Side chains at the interface of a minibinder and a DUF2383 protein

The target, a DUF2383 domain-containing protein from Rhodospirillaceae: MSEALRTALEEALDSEYRAEATFEAAIAAFGPVEPFVGVVEAARRNTDDLLRLFERHGLEPPANRWRGRIPKPADVAEACQTARNAVQDAAECYDRLIDRIEAEDARAVIQRLRDVARAMDLPMLKDCCDRSHHLDSL

The starting design, a minibinder of 66 residues: GLFARAHRPLIAIFVALLRARKNAPSPEEKERLSEIIDEFLDAAVKILFEAAEEDERERRRTGIPV

The predicted pose of the binder on its target:
């Protein structure tokens, strides 16, 4: 039981670390512009929530294996698309994890992370993709 | 439709709250802003869900995409 929770929370945190590193790469390439400033702060808030679950359940969180390891995108369109893909992957991860988590507090956090990713983060990044493709067609 | 029109201001508020959290001067203020963001997001998800349901009811009633 505790091993299943640890594995689920590790997958969730790893997905958030990957998304954070993806947004940081976009900022490194193009400066602190939206939506990347917003979504990176959202990812940092999400990692804070997940780390509190590790602490509450007496679990050791994995290291961030993604920081500084995501290639800089070549242009803004690629930055938008890779960021959108990272958030979509995280939301799909959360979908798979929800039915595997029996601890109510952890399940509630994972549900919230999924719902926020789909309702708020993905639309911001879809707008990013749409705007960048529109500008490219000039 | 109602979803798209509600979405824009909710996104704008979310971005503003995230900016405030980024700029908070202490971990304690960051945590207070995270609690405010939680409350905002709970309301925003409900508003967007209701807007999507209303757009679906209107689409079924009129046959016009929203």
């Amino acid at each position: 039981m505790s091993e299943a929770l640890r594995t689920a929370l590790e997958e969730a945190l790893d997905s958030e670390y990957r998304a954070e590193a993806t947004f940081e790469a976009a900022i490194a390439a193009f400066g602190p512009v939206e939506p990347f400033v917003g979504v990176v702060e959202a990812a940092r808030r999400n990692t804070d929530d997940l780390l509190r679950l590790f602490e509450r359940h007496g679990l050791e969180p994995p290291a961030n294996r993604w920081r500084g390891r995501i290639p800089k995108p070549a242009d803004v369109a690629e930055a938008c698309q890779t960021a959108r893909n990272a958030v979509q992957d995280a939301a799909e991860c959360y979908d798979r994890l929800i039915d595997r988590i029996e601890a109510e507090d952890a399940r509630a956090v994972i549900q919230r992370l999924r719902d926020v990713a789909r309702a708020m983060d993905l639309p911001m990044l879809k707008d990013c993709c749409d705007r960048s493709h529109h500008l490219d067609s000039l | 439709g109602l979803f798209a029109r509600a979405h824009r201001p909710l996104i704008a508020i979310f971005v503003a709250l995230l900016r405030a959290r980024k700029n908070a001067p202490s971990p304690e203020e960051k945590e207070r802003l995270s609690e405010i963001i939680d409350e905002f997001l709970d309301a925003a998800v409900k508003i967007l869900f209701e807007a999507a349901e209303e757009d679906e009811r209107e689409r079924r009633r009129t046959g016009i995409p929203v």

All structures and outcomes here are computed rather than measured, with each mutation's effect inferred from a prediction of the interface.

The site has a hydrophobic part, formed by the target's Val116, Ala119, Met120, Pro123 and Met124, and a charged part that includes Glu41, Arg45, Asp48, Asp49, Arg52 and Arg112. The binder lays two helices across it. Helix 1 presents residues such as His7, Phe14, Leu18 and Arg21, while helix 2 presents Ile37, Asp38 and Leu41, among others. Each variant is made from, and compared with, the current lead, meaning the best design so far.

1. As a variant of the starting design, leucine 41 to phenylalanine is predicted to be a far weaker binder. Leu41, on helix 2, rests against the target's Val116 and Met120. With phenylalanine, the binder cannot be placed on the target with confidence, so there are no new contacts to read. Both side chains are hydrophobic, which suggests that the ring is the wrong size or shape for this space. Leu41 stays.

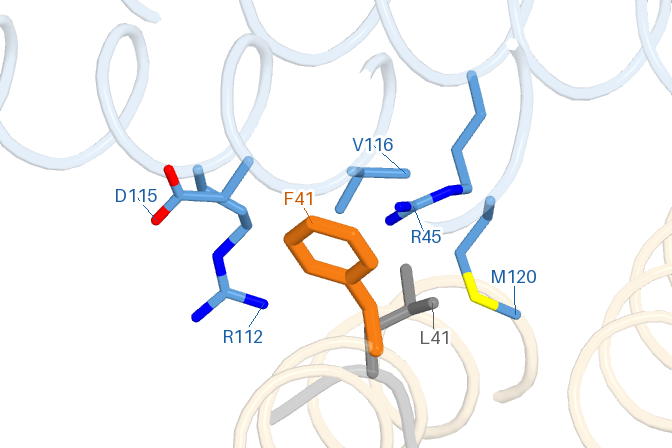
Leucine 41 to phenylalanine, laid onto the earlier pose, with the old side chain gray, the new one orange, and target residues including Val116 and Met120 blue. In every panel, a dashed line is a polar contact in that particular model; only those that persist from model to model count as bonds in the text.

2. Leucine 18 to phenylalanine appears highly detrimental to predicted binding. Leu18, on helix 1, lies against the target's Glu41 and Ala42, and the mutation leaves no reliable model of the complex. A residue as small as alanine lets a partner helix come close, probably leaving little room for a rigid ring. The mutation is dropped.

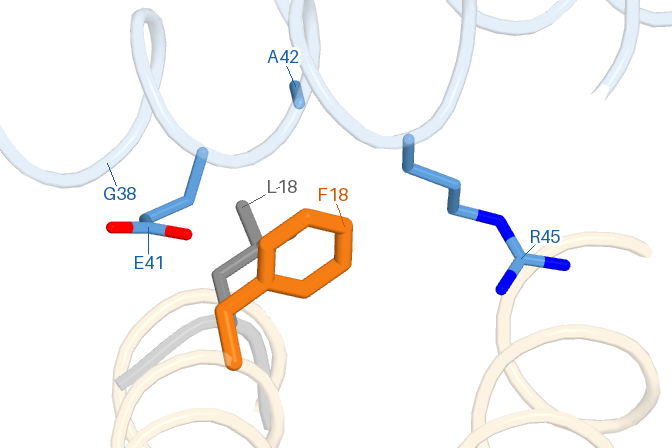
Leucine 18 to phenylalanine, beside the target's Gly38, Glu41, Ala42 and Arg45.

3. Leucine 18 to methionine is expected to leave binding about as it is. Met18 still touches the target's Glu41 and trades Ala42 for Arg45, while the binder's Phe14 takes over the Ala42 contact. The binder's Arg21 loses its salt bridges to Glu41 and Asp48, but its Lys22 now pairs with Glu41. A flexible chain of roughly leucine's size seems to fit without adding anything, and Leu18 is retained.

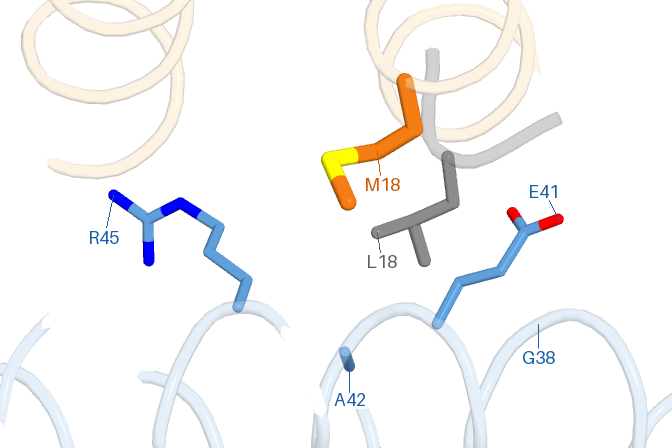
Leucine 18 to methionine, beside the target's Gly38, Glu41, Ala42 and Arg45.

4. Histidine 7 to phenylalanine is modelled as a much weaker binder than the current lead. His7, early in helix 1, sits against the target's Pro123 and hydrogen bonds to the backbone of Ala119. The variant has no trustworthy pose. Phenylalanine supplies a ring but no polar atoms, so the missing hydrogen bond is a plausible cause. His7 stays.

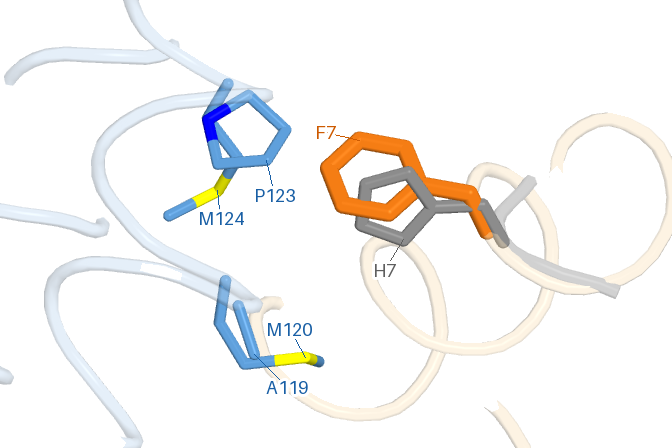
Histidine 7 to phenylalanine, laid onto the earlier pose, with the target's Ala119, Met120, Pro123 and Met124.

5. Isoleucine 37 to leucine appears beneficial to computed binding. Either residue, on helix 2, leans on the target's Arg45, whose long aliphatic stem offers a packing surface behind the charged tip. Elsewhere, the binder's Lys30 gains a salt bridge to the target's Glu41. Leucine has the same volume as isoleucine but branches farther from the backbone and favors helices more, which may help helix 2 settle. This variant becomes the current lead.

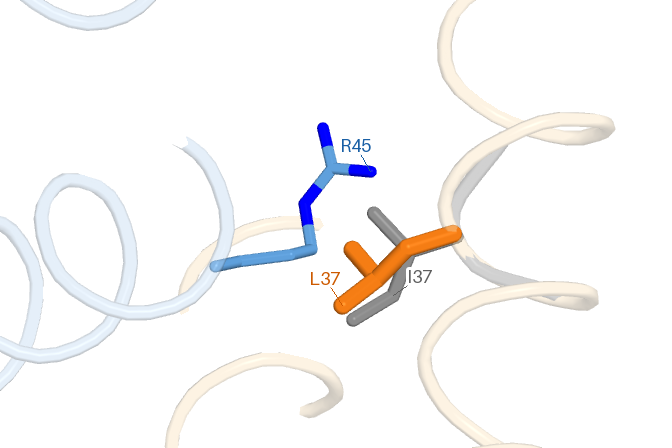
Isoleucine 37 to leucine, next to the target's Arg45.

6. Arginine 21 to tyrosine is expected to weaken binding. In the current lead, Arg21 on helix 1 touches the target's Glu41 and Arg45 and forms salt bridges with Glu41 and Asp48. The variant adopts a different pose, in which Tyr21 has no consistent partner on the target. In this setting, the charge pairs seem to be given up for nothing in return, and the mutation is not carried forward.

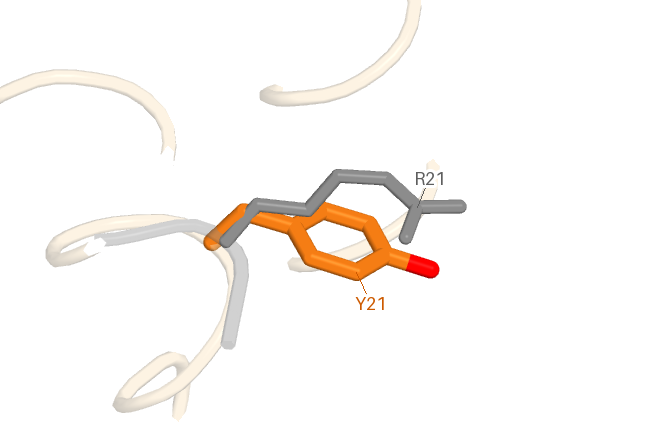
Arginine 21 to tyrosine, with the old binder laid onto the new pose and no target residue near enough to draw.

7. As a variant of the current lead, phenylalanine 14 to histidine is predicted to be a stronger binder. Phe14, on helix 1, contacts the target's Met120 and Met124, whereas His14 keeps only Met120. However, the binder's His7 now hydrogen bonds to the Met120 backbone and reaches Met124, and its Leu48 also meets Met120. Contacts toward the other end of helix 1 are lost, including the salt bridge from Arg21 to the target's Glu41. The smaller ring may let the binder sit more snugly around Met120. His14 joins Leu37 in the current lead.

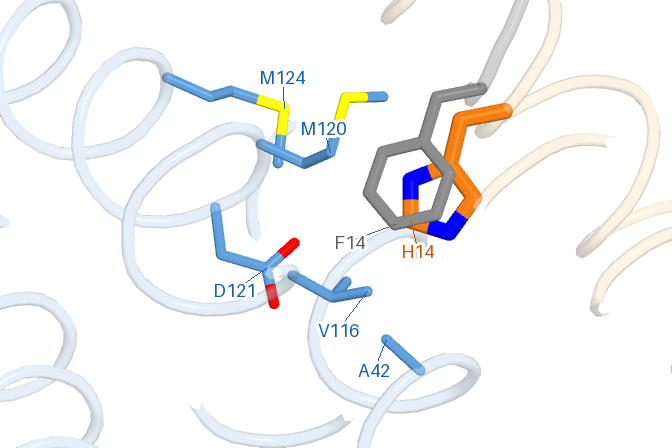
Phenylalanine 14 to histidine, among the target's Ala42, Val116, Met120, Asp121 and Met124.

8. Valine 45 to isoleucine appears detrimental to modelled binding. Both side chains, on the binder's helix 2, contact the target's Asp115 and Val116. A turn farther along, though, Leu48 loses the target's Met120 and Phe49 loses Ala119. The binder's Arg21 also comes near the like charge of the target's Arg52. The extra carbon may prop this end of the helix away from the surface. Val45 stays.

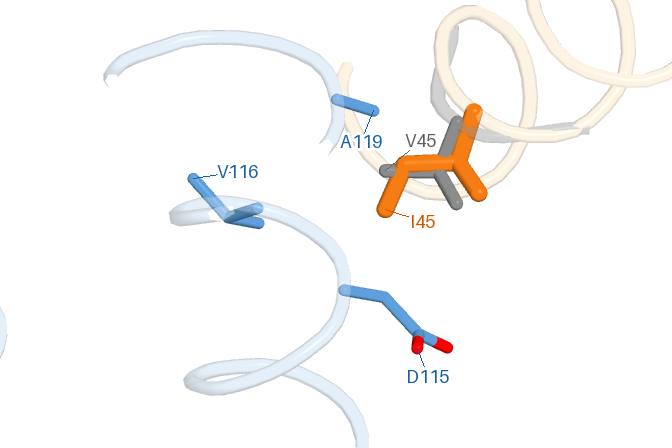
Valine 45 to isoleucine, against the target's Asp115, Val116 and Ala119.

9. Arginine 21 to aspartate is expected to leave binding essentially unchanged. Arg21 lies along the target's Arg45 and pairs with Asp48, while the short Asp21 only grazes Arg45. On helix 2, Ser34 gains hydrogen bonds to Arg45, but Glu31 loses its salt bridge to the target's Arg52 and Leu48 slips off Met120. Gains and losses may cancel, and evidently position 21 need not be positive. The current lead stands.

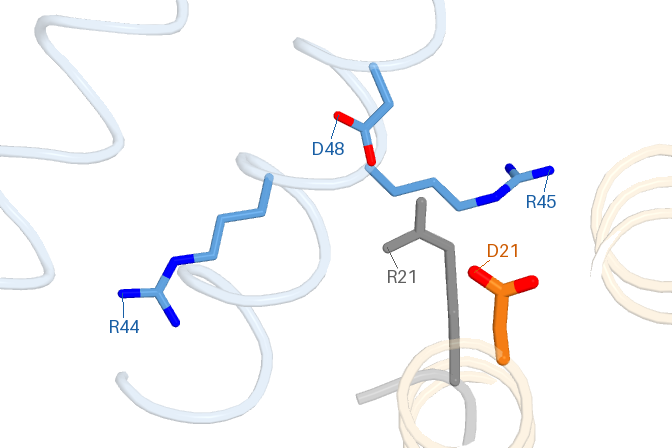
Arginine 21 to aspartate, near the target's Arg44, Arg45 and Asp48.

10. Isoleucine 11 to methionine is computed to be about as effective a binder as the current lead. Either residue, on helix 1, covers the target's Met120 and Met124, and the variant adds a backbone hydrogen bond between the binder's Ser34 and the target's Arg45. The target's pliable methionines probably accommodate both hydrophobic shapes. Ile11 is retained.

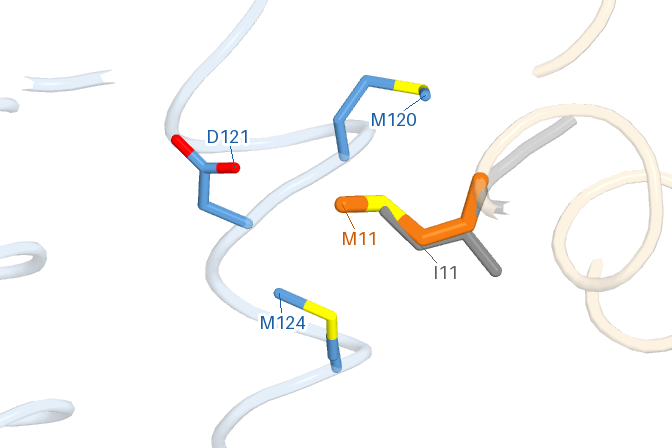
Isoleucine 11 to methionine, with the target's Met120, Asp121 and Met124.

11. Histidine 14 to isoleucine appears severely detrimental to predicted binding. His14 rests on the target's Met120, and with isoleucine no dependable pose emerges. Since phenylalanine also supports a bound pose, lost polarity alone is an unlikely explanation. A flat ring probably slides in beside Met120 where a side chain branched next to the backbone cannot. His14 stays.

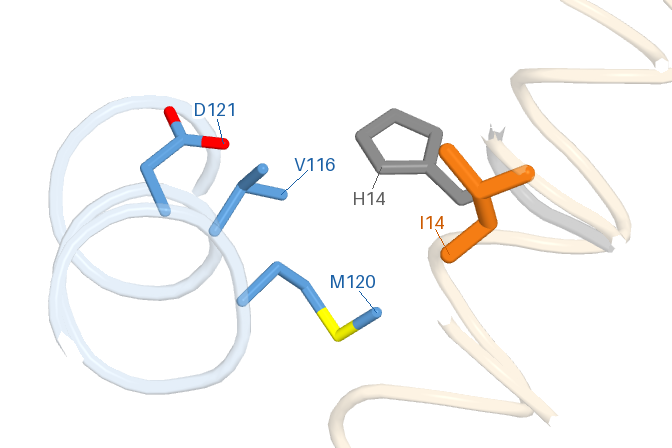
Histidine 14 to isoleucine, with the target's Val116, Met120 and Asp121.

12. Arginine 21 to tyrosine, now made alongside His14, is expected to improve binding. Tyr21 keeps the contact with the target's Arg45 and replaces the salt bridge to Asp48 with a hydrogen bond. The binder's Ser34 gains hydrogen bonds to the target's Arg45 and Arg52, although its Glu31 no longer pairs with Arg52. An aromatic ring is plausibly a better neighbor for Arg45 than another positive charge. This sequence differs from variant 6 only at position 14, so the value of tyrosine depends on a residue two helical turns away. Tyr21 enters the current lead.

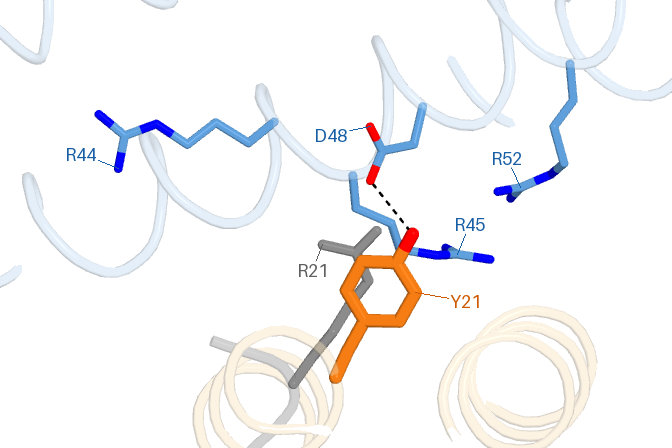
Arginine 21 to tyrosine, with the target's Arg44, Arg45, Asp48 and Arg52.

13. As a variant of the current lead, histidine 7 to tyrosine is predicted to be about equally effective. Tyr7 preserves the contacts with the target's Pro123 and Met124, touches Met120, and hydrogen bonds to the backbone of Met124 as well as Met120. In exchange, the binder's Leu10 and Leu48 lose Met120. Taken with variant 4, this suggests that position 7 needs a ring able to donate a hydrogen bond, though phenylalanine is tested in an earlier background. His7 is retained.

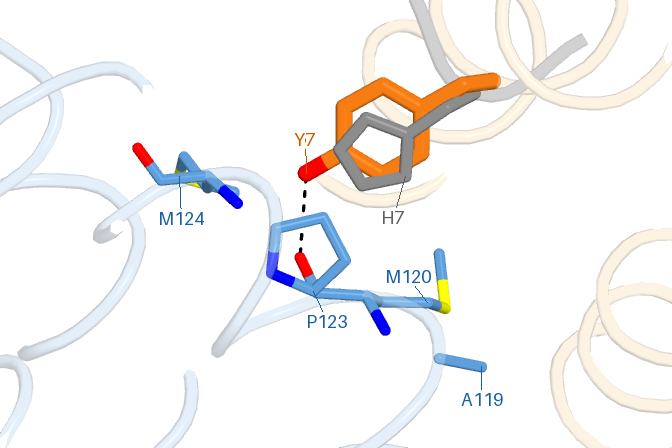
Histidine 7 to tyrosine, with the target's Ala119, Met120, Pro123 and Met124.

14. Leucine 18 to phenylalanine, repeated in the current lead, again appears highly detrimental to computed binding. This time the contacts can be read: Phe18 touches the target's Glu41 and Arg45 but, unlike leucine, misses Ala42. The binder's Tyr21 loses its hydrogen bond to Asp48, and its Leu10 leaves Met120. Methionine also misses Ala42 without penalty, so the likelier cause is rigid bulk displacing helix 1. Leu18 stays.

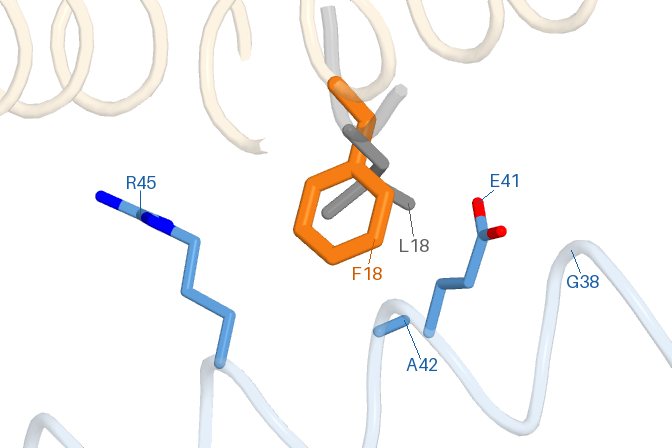
Leucine 18 to phenylalanine, among the target's Gly38, Glu41, Ala42 and Arg45.

15. Proline 27 to arginine is expected to make little difference to binding. Pro27, at the start of helix 2, makes no lasting contact with the target, whereas Arg27 forms a salt bridge with the target's Glu55. Such a pair at the rim probably earns little because water already solvates both charges well. The mutation is not kept.

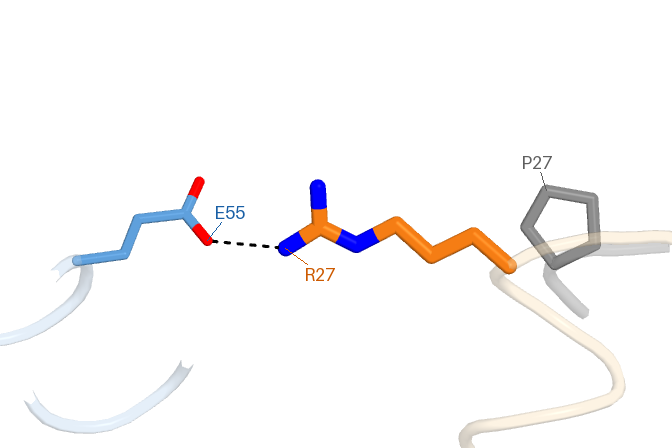
Proline 27 to arginine, with the target's Glu55.

16. Aspartate 38 to tyrosine is modelled as a far weaker binder than the current lead. Asp38, on helix 2, forms salt bridges with the target's Arg45 and Arg112, despite lying near the negative Asp49. Tyr38 touches all of these and hydrogen bonds to Asp49, but the salt bridges vanish, as does the hydrogen bond from the binder's Ser34 to Arg52. Pairing with the arginines seems to matter much more than relieving the repulsion. Asp38 stays.

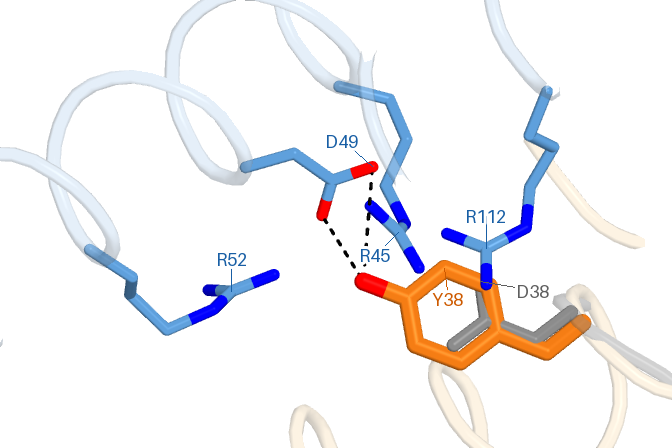
Aspartate 38 to tyrosine, with the target's Arg45, Asp49, Arg52 and Arg112.

The best design overall is variant 12, which combines isoleucine 37 to leucine, phenylalanine 14 to histidine and arginine 21 to tyrosine. It is predicted to bind far better than the starting design, through a confidently modelled interface.

Its sequence: GLFARAHRPLIAIHVALLRAYKNAPSPEEKERLSEILDEFLDAAVKILFEAAEEDERERRRTGIPV

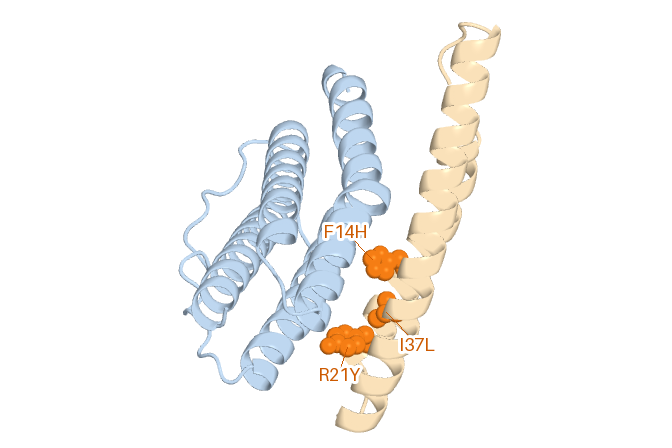
The whole final complex, with the target pale blue, the binder pale orange, and the side chains that differ from the start as orange spheres.

Around the target's Met120, the predictions favor closely fitted side chains. Binder position 7 does best with a hydrogen-bonding ring, histidine or tyrosine, and position 11 accepts isoleucine or methionine. Position 14 prefers histidine to phenylalanine and fares very poorly with isoleucine. Leucine at 41 and valine at 45 both outperform the larger replacements tried.

On the charged side, the predictions favor surrounding the target's Arg45. That means leucine or methionine at binder position 18, leucine at 37, and an aspartate at 38 that also pairs with the target's Arg112. Tyrosine at 21 adds a ring against Arg45 and a hydrogen bond to Asp48, provided the binder has His14. The changes to avoid are added bulk at 18, 41 or 45, loss of the hydrogen bond donor at 7, and exchange of the charge at 38 for a neutral ring. An extra salt bridge at the rim brings no clear gain in predicted binding.